# Fitting a Nanobody to a Bacterial Cytochrome c

A surface that mixes exposed hydrocarbon with polar groups poses two chemical problems. A binder must cover the nonpolar side chains without crowding them, and it must replace the hydrogen bonds that buried polar atoms once made with water. This site on cytochrome c from a Saprospiraceae bacterium posed both, across helices and loops.

Target sequence: MHSKFKSGIGVLVVLLFMISCGEKKKSVNVGKVVYTQNCQLCHGVDGKLGLNGSKDLTKSELTLSQRIEIISNGKNAMTPFRNILSKKEIEAVAGYTLTLVQQK

Starting nanobody: QVQLQESGGGLVQAGGSLRLSCAASGSGITVNIMGWYRQAPGKLRELVAAIDTSGKTDYADSVKGRFTISRDNAKNTVYLQMNSLKAEDTAVYYCNALIRVRGRGGLYWGQGTQVTVSS

Structure prediction before any mutation:
């Protein structure tokens, strides 16, 4: 009767698969969504727009931690997002902006 | 307190025109960059056009040459002139702005106005 997919093995594979897929896909989507809704107005779709004196994100050499700091606390004309976005949203969008740098 | 109010949406035939307006109101506000987003059913909200206080603009590629953003700084109002409308332009259009209230900045959204383009 255990020819029905050796129940123990099947359950473990399903759990591992679900955990992996959800975590990775969720993180990438959140960063882009947050960017579109909160950052794109000034920085443009590709990070190159200089509206309101904003910096070209594709040329930034800032680390992930430095990006998180600037997004959280603001810098110059850039408004602080600490009270607008959650910590996880700030981390996600900071990570997304790193993907804009590799456009050569 | 702070309010962005869109107007000018409606039903229009393909090839037609509409003009959207969005006025920012509130005590003690300073309005900075303003823009228009749109969201079609089942799709993510996308930027359509943006304009800063100096009048510098940016547009989505899909609307370049057909849409024009403008602003009246004295009225804290942004406009979107939409010409040569296509069925693909059907969406809810949202006003978005960076607004400081007594020096404290934040991003604000309007309630949205429906634009429907029929063929």
């Amino acid at each position: 009767m255990h020819s029905k997919f050796k129940s123990g093995i099947g359950v473990l594979v399903v759990l591992l698969f679900m955990i992996s897929c959800g975590e990775k896909k969720k993180s990438v989507n959140v960063g882009k969504v947050v960017y579109t809704q909160n950052c794109q107005l000034c920085h443009g779709v590709d990070g190159k727009l200089g509206l309101n004196g904003s910096k070209d994100l594709t040329k930034s050499e800032l680390t992930l931690s430095q990006r998180i700091e600037i997004i959280s606390n603001g810098k110059n004309a850039m408004t602080p997002f600490r009270n607008i976005l959650s910590k996880k949203e700030i981390e996600a969008v900071a990570g997304y902006t790193l993907t804009l740098v590799q456009q050569k | 307190q702070v309010q962005l109010q869109e107007s000018g949406g409606g039903l229009v035939q393909a090839g037609g025109s509409l003009r959207l307006s969005c006025a920012a109101s509130g005590s003690g506000i300073t309005v900075n960059i303003m823009g228009w987003y749109r969201q079609a059913p089942g799709k993510l909200r996308e930027l359509v056009a943006a304009i800063d206080t100096s009048g510098k603009t940016d547009y989505a590629d899909s609307v370049k040459g057909r849409f024009t953003i403008s602003r009246d700084n004295a009225k804290n109002t942004v406009y979107l002139q939409m010409n040569s409308l296509k069925a693909e332009d059907t969406a809810v259009y949202y006003c978005n702005a960076l607004i400081r209230v007594r020096g404290r900045g934040g991003l604000y959204w309007g309630q949205g106005t429906q634009v429907t383009v029929s063929s």

All structures and outcomes here were computed predictions, not measurements. Residues are numbered sequentially along each chain, and every substitution was in the nanobody.

Initially, the nanobody's binding loops CDR1 and CDR2 covered target Leu41, Cys42, Leu49, Leu51 and Asn52, while CDR3 reached target Asn38 and Phe81. Framework residues lay against target Thr36, Gln37 and Gln40.

## 1. Positions 58 and 105

Changing aspartate 58 to asparagine and glycine 105 to threonine was predicted to be neutral. In CDR2, either residue 58 rested against target Leu49. In CDR3, Thr105 added a backbone hydrogen bond to target Thr79, without evident net benefit. The starting design was retained.

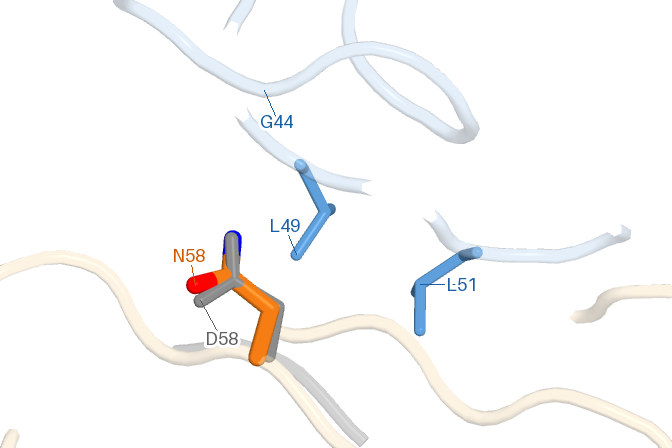
Aspartate 58 (gray) to asparagine (orange), with target Gly44, Leu49 and Leu51 (blue). Dashes in these pictures mark polar contacts in a single prediction; a bond that most other predictions lack is treated as absent in the text.

## 2. Position 50

Alanine 50 to tryptophan was predicted to weaken binding. This CDR2 alanine only grazed target Leu41 and Leu51, and the new design could not be placed reliably. The indole ring probably needed more room than was available.

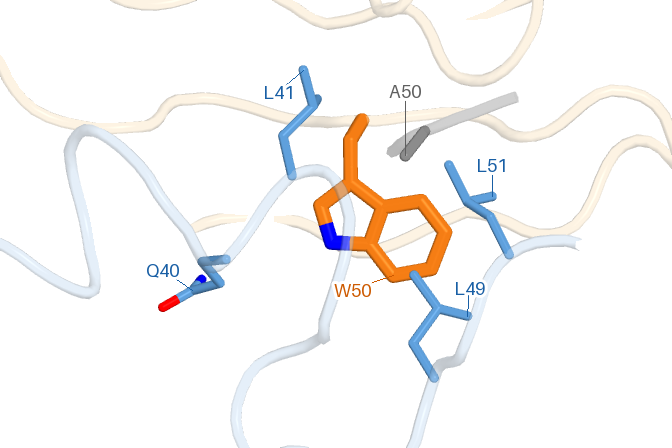
Alanine 50 to tryptophan, with target Leu41, Leu49 and Leu51.

## 3. Position 50

Alanine 50 to valine was computed to be unfavorable. No dependable complex emerged, suggesting that even a small branched side chain fitted poorly beside the target leucines. Light contact need not imply an empty pocket.

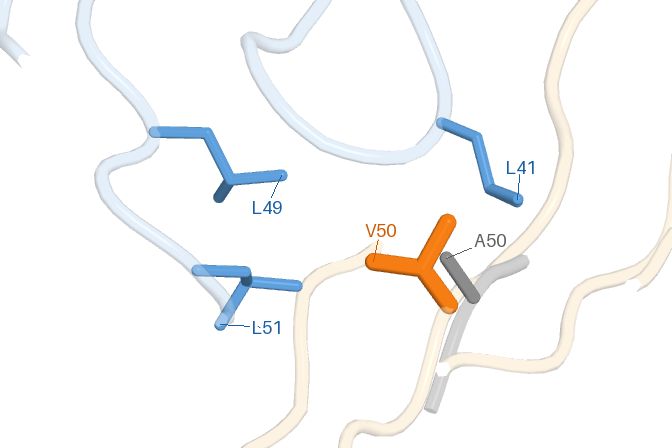
Alanine 50 to valine, with target Leu41, Leu49 and Leu51.

## 4. Position 96

Asparagine 96 to arginine was predicted to strengthen binding greatly. At the base of CDR3, asparagine had scarcely reached target Gln37 and Leu41. Arginine hydrogen-bonded to target Asn38 and the backbone of Gln37, plausibly because its longer chain carried donors to acceptors previously out of reach. Binder Tyr37 and Lys56 also gained hydrogen bonds to the target backbone, at Gln37 and Leu49 respectively. This became the best design so far.

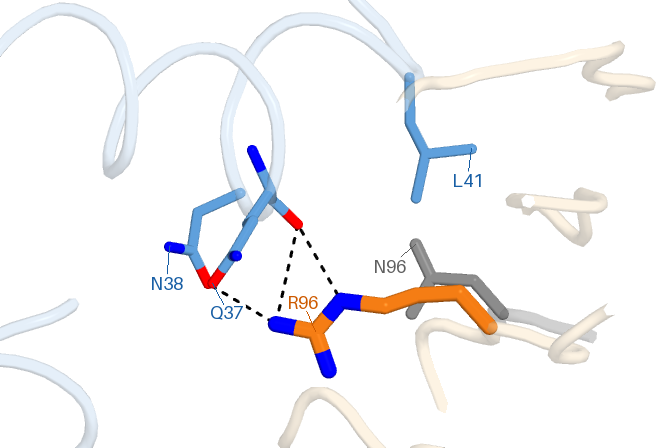
Asparagine 96 to arginine, with target Gln37, Asn38 and Leu41.

## 5. Positions 57 and 105

Threonine 57 to methionine with glycine 105 to valine was expected to make little difference. Residue 57 remained at the fringe of target Leu51. Val105 settled against target Thr79, while binder Tyr37 lost its bond to target Gln37. Neither substitution was kept.

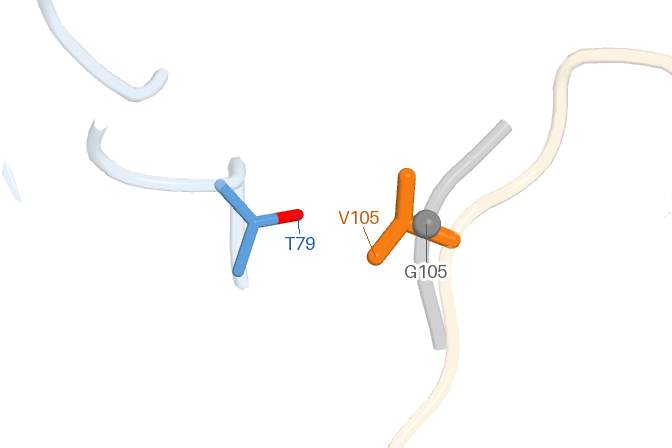
Glycine 105 to valine, with target Thr79.

## 6. Positions 52 and 96

Combining aspartate 52 to tryptophan with arginine 96 to leucine was predicted to be strongly deleterious. Binder Asp52, in CDR2, had touched target Leu51 and hydrogen-bonded to the backbone of target Asn52. Leucine could not reproduce the arginine's hydrogen bonds, but with paired changes and no trustworthy structure, the loss could not be apportioned.

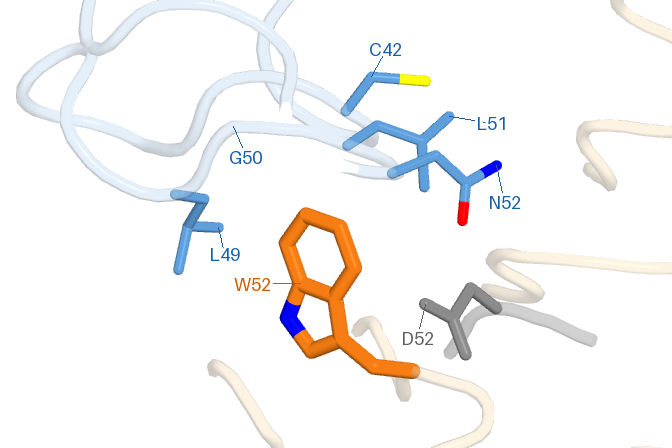
Aspartate 52 to tryptophan, with target Leu49, Leu51 and Asn52.

## 7. Positions 50 and 96

Alanine 50 to methionine with arginine 96 to asparagine was far inferior by the score. Binder Ala50 had by now nestled against target Leu41, whereas the new design's placement was uncertain. Reversing the earlier arginine substitution might alone have explained the decline, leaving methionine's role unresolved.

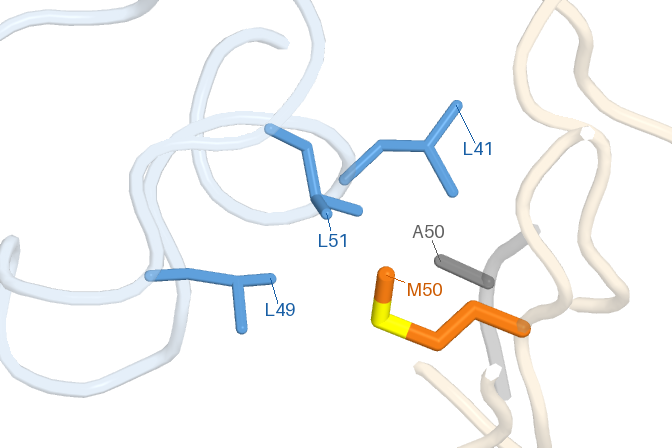
Alanine 50 to methionine, with target Leu41, Leu49 and Leu51.

## 8. Position 52

Aspartate 52 to tyrosine was expected to hurt severely. No convincing binding arrangement was found. A bulky ring probably could not fit where the short carboxylate had met the backbone of target Asn52.

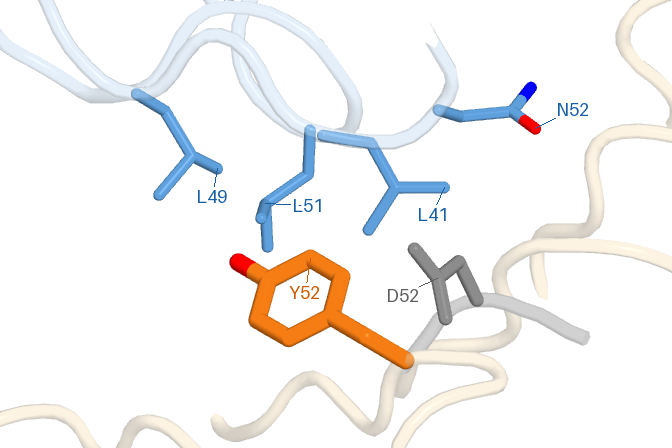
Aspartate 52 to tyrosine, with target Leu41, Leu51 and Asn52.

## 9. Position 107

Leucine 107 to asparagine was computed to be highly unfavorable. This CDR3 leucine had lain against target Asn38 and Phe81. The variant gave no reliable structure, but an amide would likely be a poorer partner than hydrocarbon for the phenyl ring.

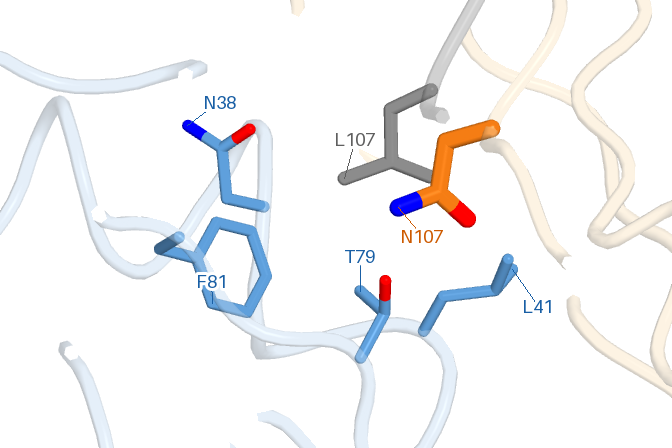
Leucine 107 to asparagine, with target Asn38 and Phe81.

## 10. Position 33

Isoleucine 33 to valine was predicted to be beneficial. This CDR1 residue kept its contacts with target Leu41, Cys42 and Leu51 and added target Asn52. The backbone of binder Gly105 gained a hydrogen bond to target Thr79, although binder Ala50 drew away from target Leu41. Removing one carbon may have let the surfaces settle together more comfortably. Val33 joined Arg96 in the best design so far.

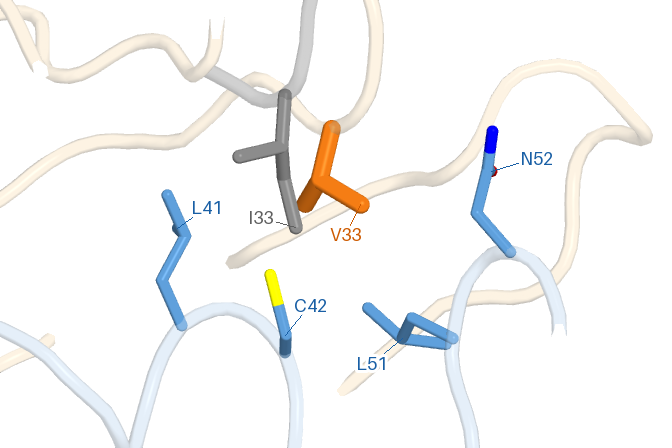
Isoleucine 33 to valine, with target Leu41, Cys42, Leu51 and Asn52.

## 11. Position 107

Leucine 107 to histidine was inferior by the score. Histidine still met target Phe81 but lost contact with target Asn38. Like the asparagine result, this suggested a preference for a nonpolar side chain.

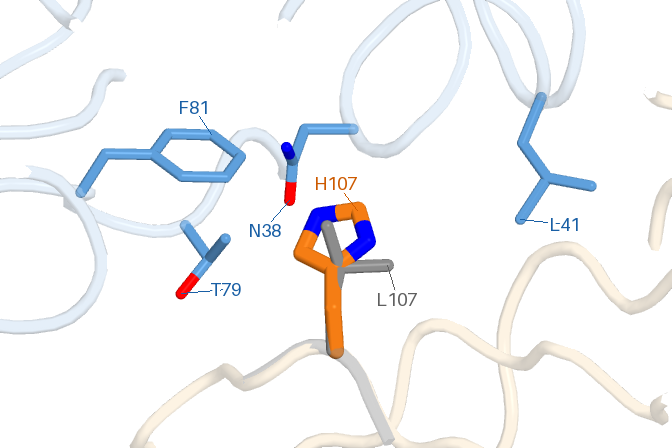
Leucine 107 to histidine, with target Asn38 and Phe81.

## 12. Positions 98 and 105

Leucine 98 to glutamine with glycine 105 to asparagine was expected to help. Leucine had simply leaned on target Thr79, whereas glutamine hydrogen-bonded to it and to the backbone of target Ala77. Asn105 also bonded to that backbone and lay against Thr79, replacing glycine's hydrogen bond there. These CDR3 amides apparently suited the target loop's polar groups, though their separate contributions were unresolved. Both were carried forward.

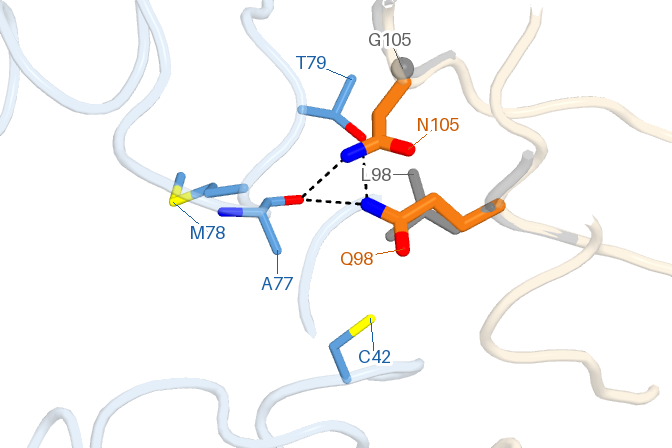
Leucine 98 to glutamine and glycine 105 to asparagine, with target Ala77, Met78 and Thr79.

## 13. Positions 57 and 96

Threonine 57 to serine with arginine 96 to serine was predicted to weaken binding sharply. Residue 57 had little contact to lose. Ser96, however, gave up arginine's hydrogen bonds and merely brushed target Leu41. Binder Leu107 also left target Phe81, although Ala50 regained target Leu41. Shortening residue 96 seemed the likelier cause.

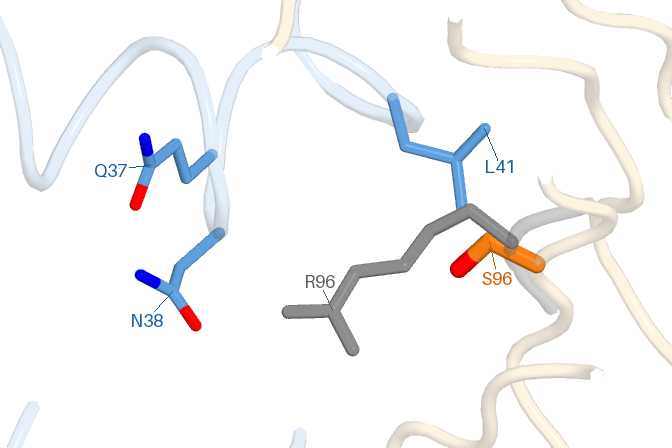
Arginine 96 to serine, with target Gln37, Asn38 and Leu41.

## 14. Positions 35 and 53

Glycine 35 to tryptophan with threonine 53 to asparagine was computed to be very unfavorable. The complex could not be modelled with confidence. Tryptophan in CDR1 may have crowded target Leu41, which glycine had just reached, or replacing Thr53 in CDR2 may have disrupted its hydrogen bonds to target Asn52.

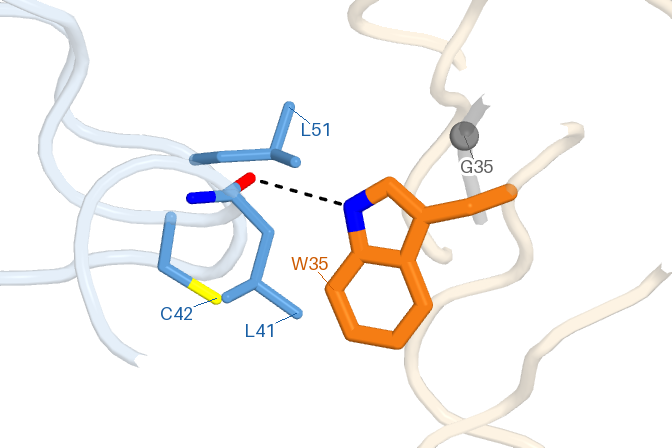
Glycine 35 to tryptophan, with target Leu41, Cys42 and Leu51.

## 15. Position 58

Aspartate 58 to tyrosine was expected to hurt. Contact with target Leu49 persisted, but binder Thr53 no longer fitted closely against target Asn52. Since asparagine had been tolerated, the ring's bulk seemed a likelier cause than the lost charge.

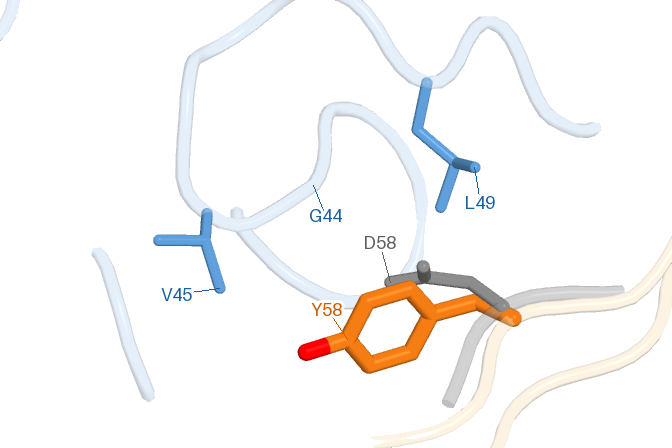
Aspartate 58 to tyrosine, with target Gly44, Val45 and Leu49.

## 16. Positions 52 and 105

Aspartate 52 to lysine with asparagine 105 to isoleucine was far inferior by the score. Lysine bonded to the target backbone at Gly50 instead of Asn52, and binder Thr53 lost its hydrogen bonds to that asparagine. Ile105 touched target Ala77 and Thr79 but lacked the amide's bond to Ala77. Either disruption could have mattered.

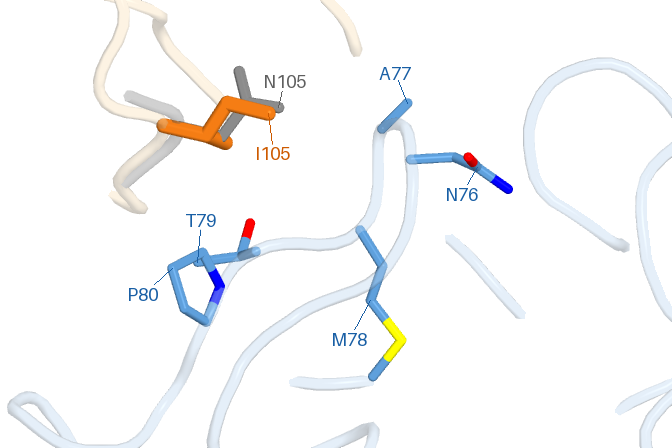
Asparagine 105 to isoleucine, with target Ala77, Met78 and Thr79.

## 17. Position 96

Arginine 96 to lysine was predicted to be deleterious. Lysine kept the bond to the backbone of target Gln37 and lay along target Leu41, but lost the bond to target Asn38. Positive charge alone therefore seemed insufficient; arginine's branched guanidinium group could bridge both partners.

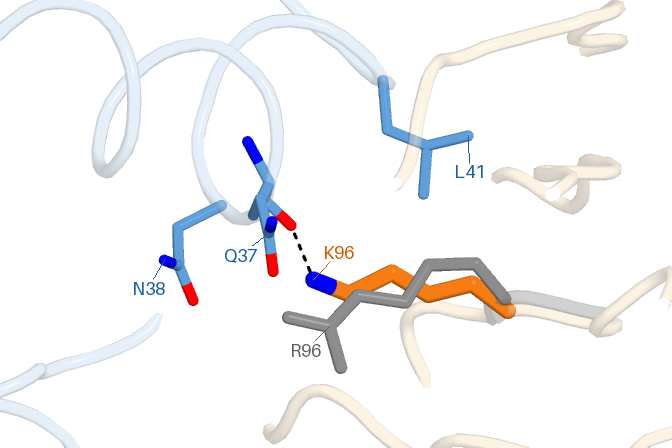
Arginine 96 to lysine, with target Gln37, Asn38 and Leu41.

## 18. Positions 33 and 106

Valine 33 to tyrosine with glycine 106 to threonine was predicted to weaken binding greatly. Tyrosine kept valine's partners and added a hydrogen bond to the backbone of target Leu51, while residue 106 stayed peripheral. Binder Asn105 gained a backbone bond to target Thr79, and Thr53 lost packing against target Asn52. These contacts did not explain so large a decline.

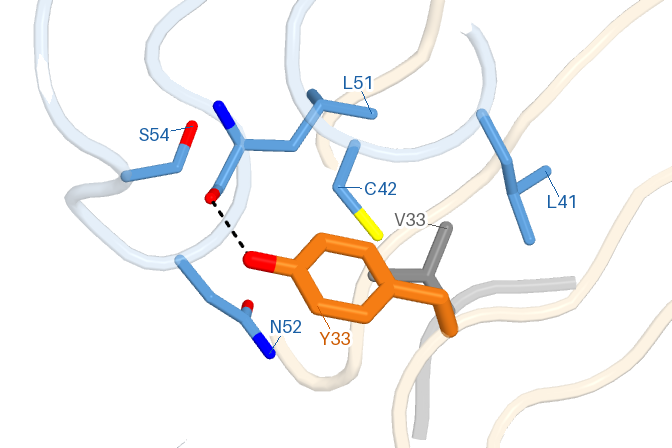
Valine 33 to tyrosine, with target Leu41, Cys42, Leu51 and Asn52.

## 19. Position 98

Glutamine 98 to phenylalanine was computed to be strongly unfavorable. The ring rested on target Thr79 but forfeited the hydrogen bonds to it and to target Ala77. A new backbone bond from binder Asn105 to Thr79 did not compensate, suggesting that glutamine's polar contacts mattered in themselves.

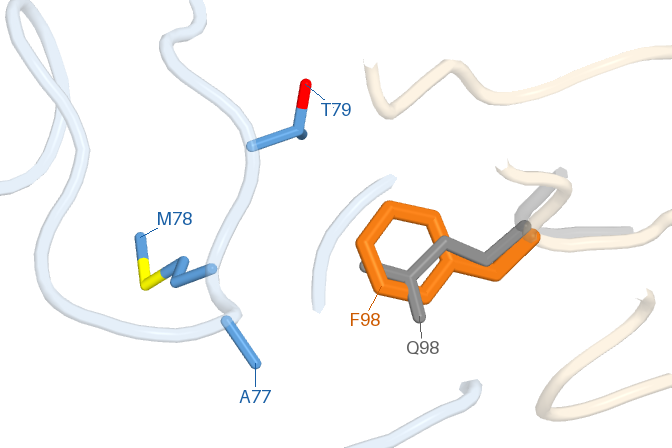
Glutamine 98 to phenylalanine, with target Ala77, Met78 and Thr79.

## What the target favored

Design 12 was the best overall, far superior to the start by the score and with a confidently predicted interface. It combined isoleucine 33 to valine, asparagine 96 to arginine, leucine 98 to glutamine and glycine 105 to asparagine.

Final nanobody: QVQLQESGGGLVQAGGSLRLSCAASGSGITVNVMGWYRQAPGKLRELVAAIDTSGKTDYADSVKGRFTISRDNAKNTVYLQMNSLKAEDTAVYYCRAQIRVRGRNGLYWGQGTQVTVSS

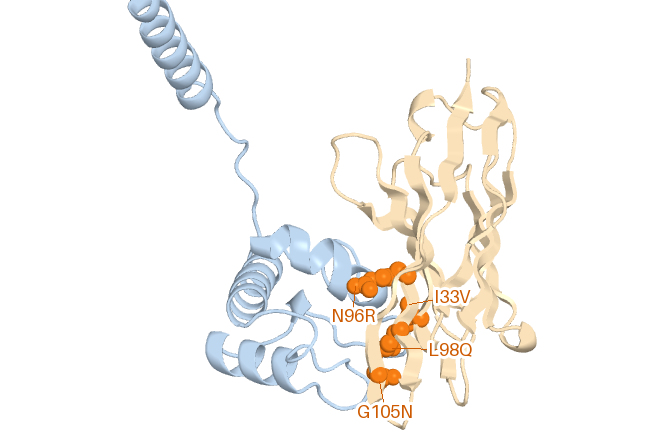
The final complex, with the target pale blue, the binder pale orange and substituted side chains as orange spheres.

The predictions favored polar side chains able to reach the target's backbone. Binder Arg96 bridged target Gln37 and Asn38, the amides Gln98 and Asn105 engaged the target loop at Ala77 and Thr79, and binder Asp52 and Thr53 held target Asn52. Hydrophobic patches were best served by modest aliphatic residues, with binder Val33 against target Leu41 and Leu51, and binder Leu107 against target Phe81. Framework Tyr37 and Leu47 and CDR2 Lys56 and Asp58 completed the interface.

The predictions argued against enlarging binder Ala50, placing aromatic rings at 52, 58 or 98, making 107 polar, or replacing Arg96. Overall, they favored a compact fit and well-placed hydrogen bonds over added bulk.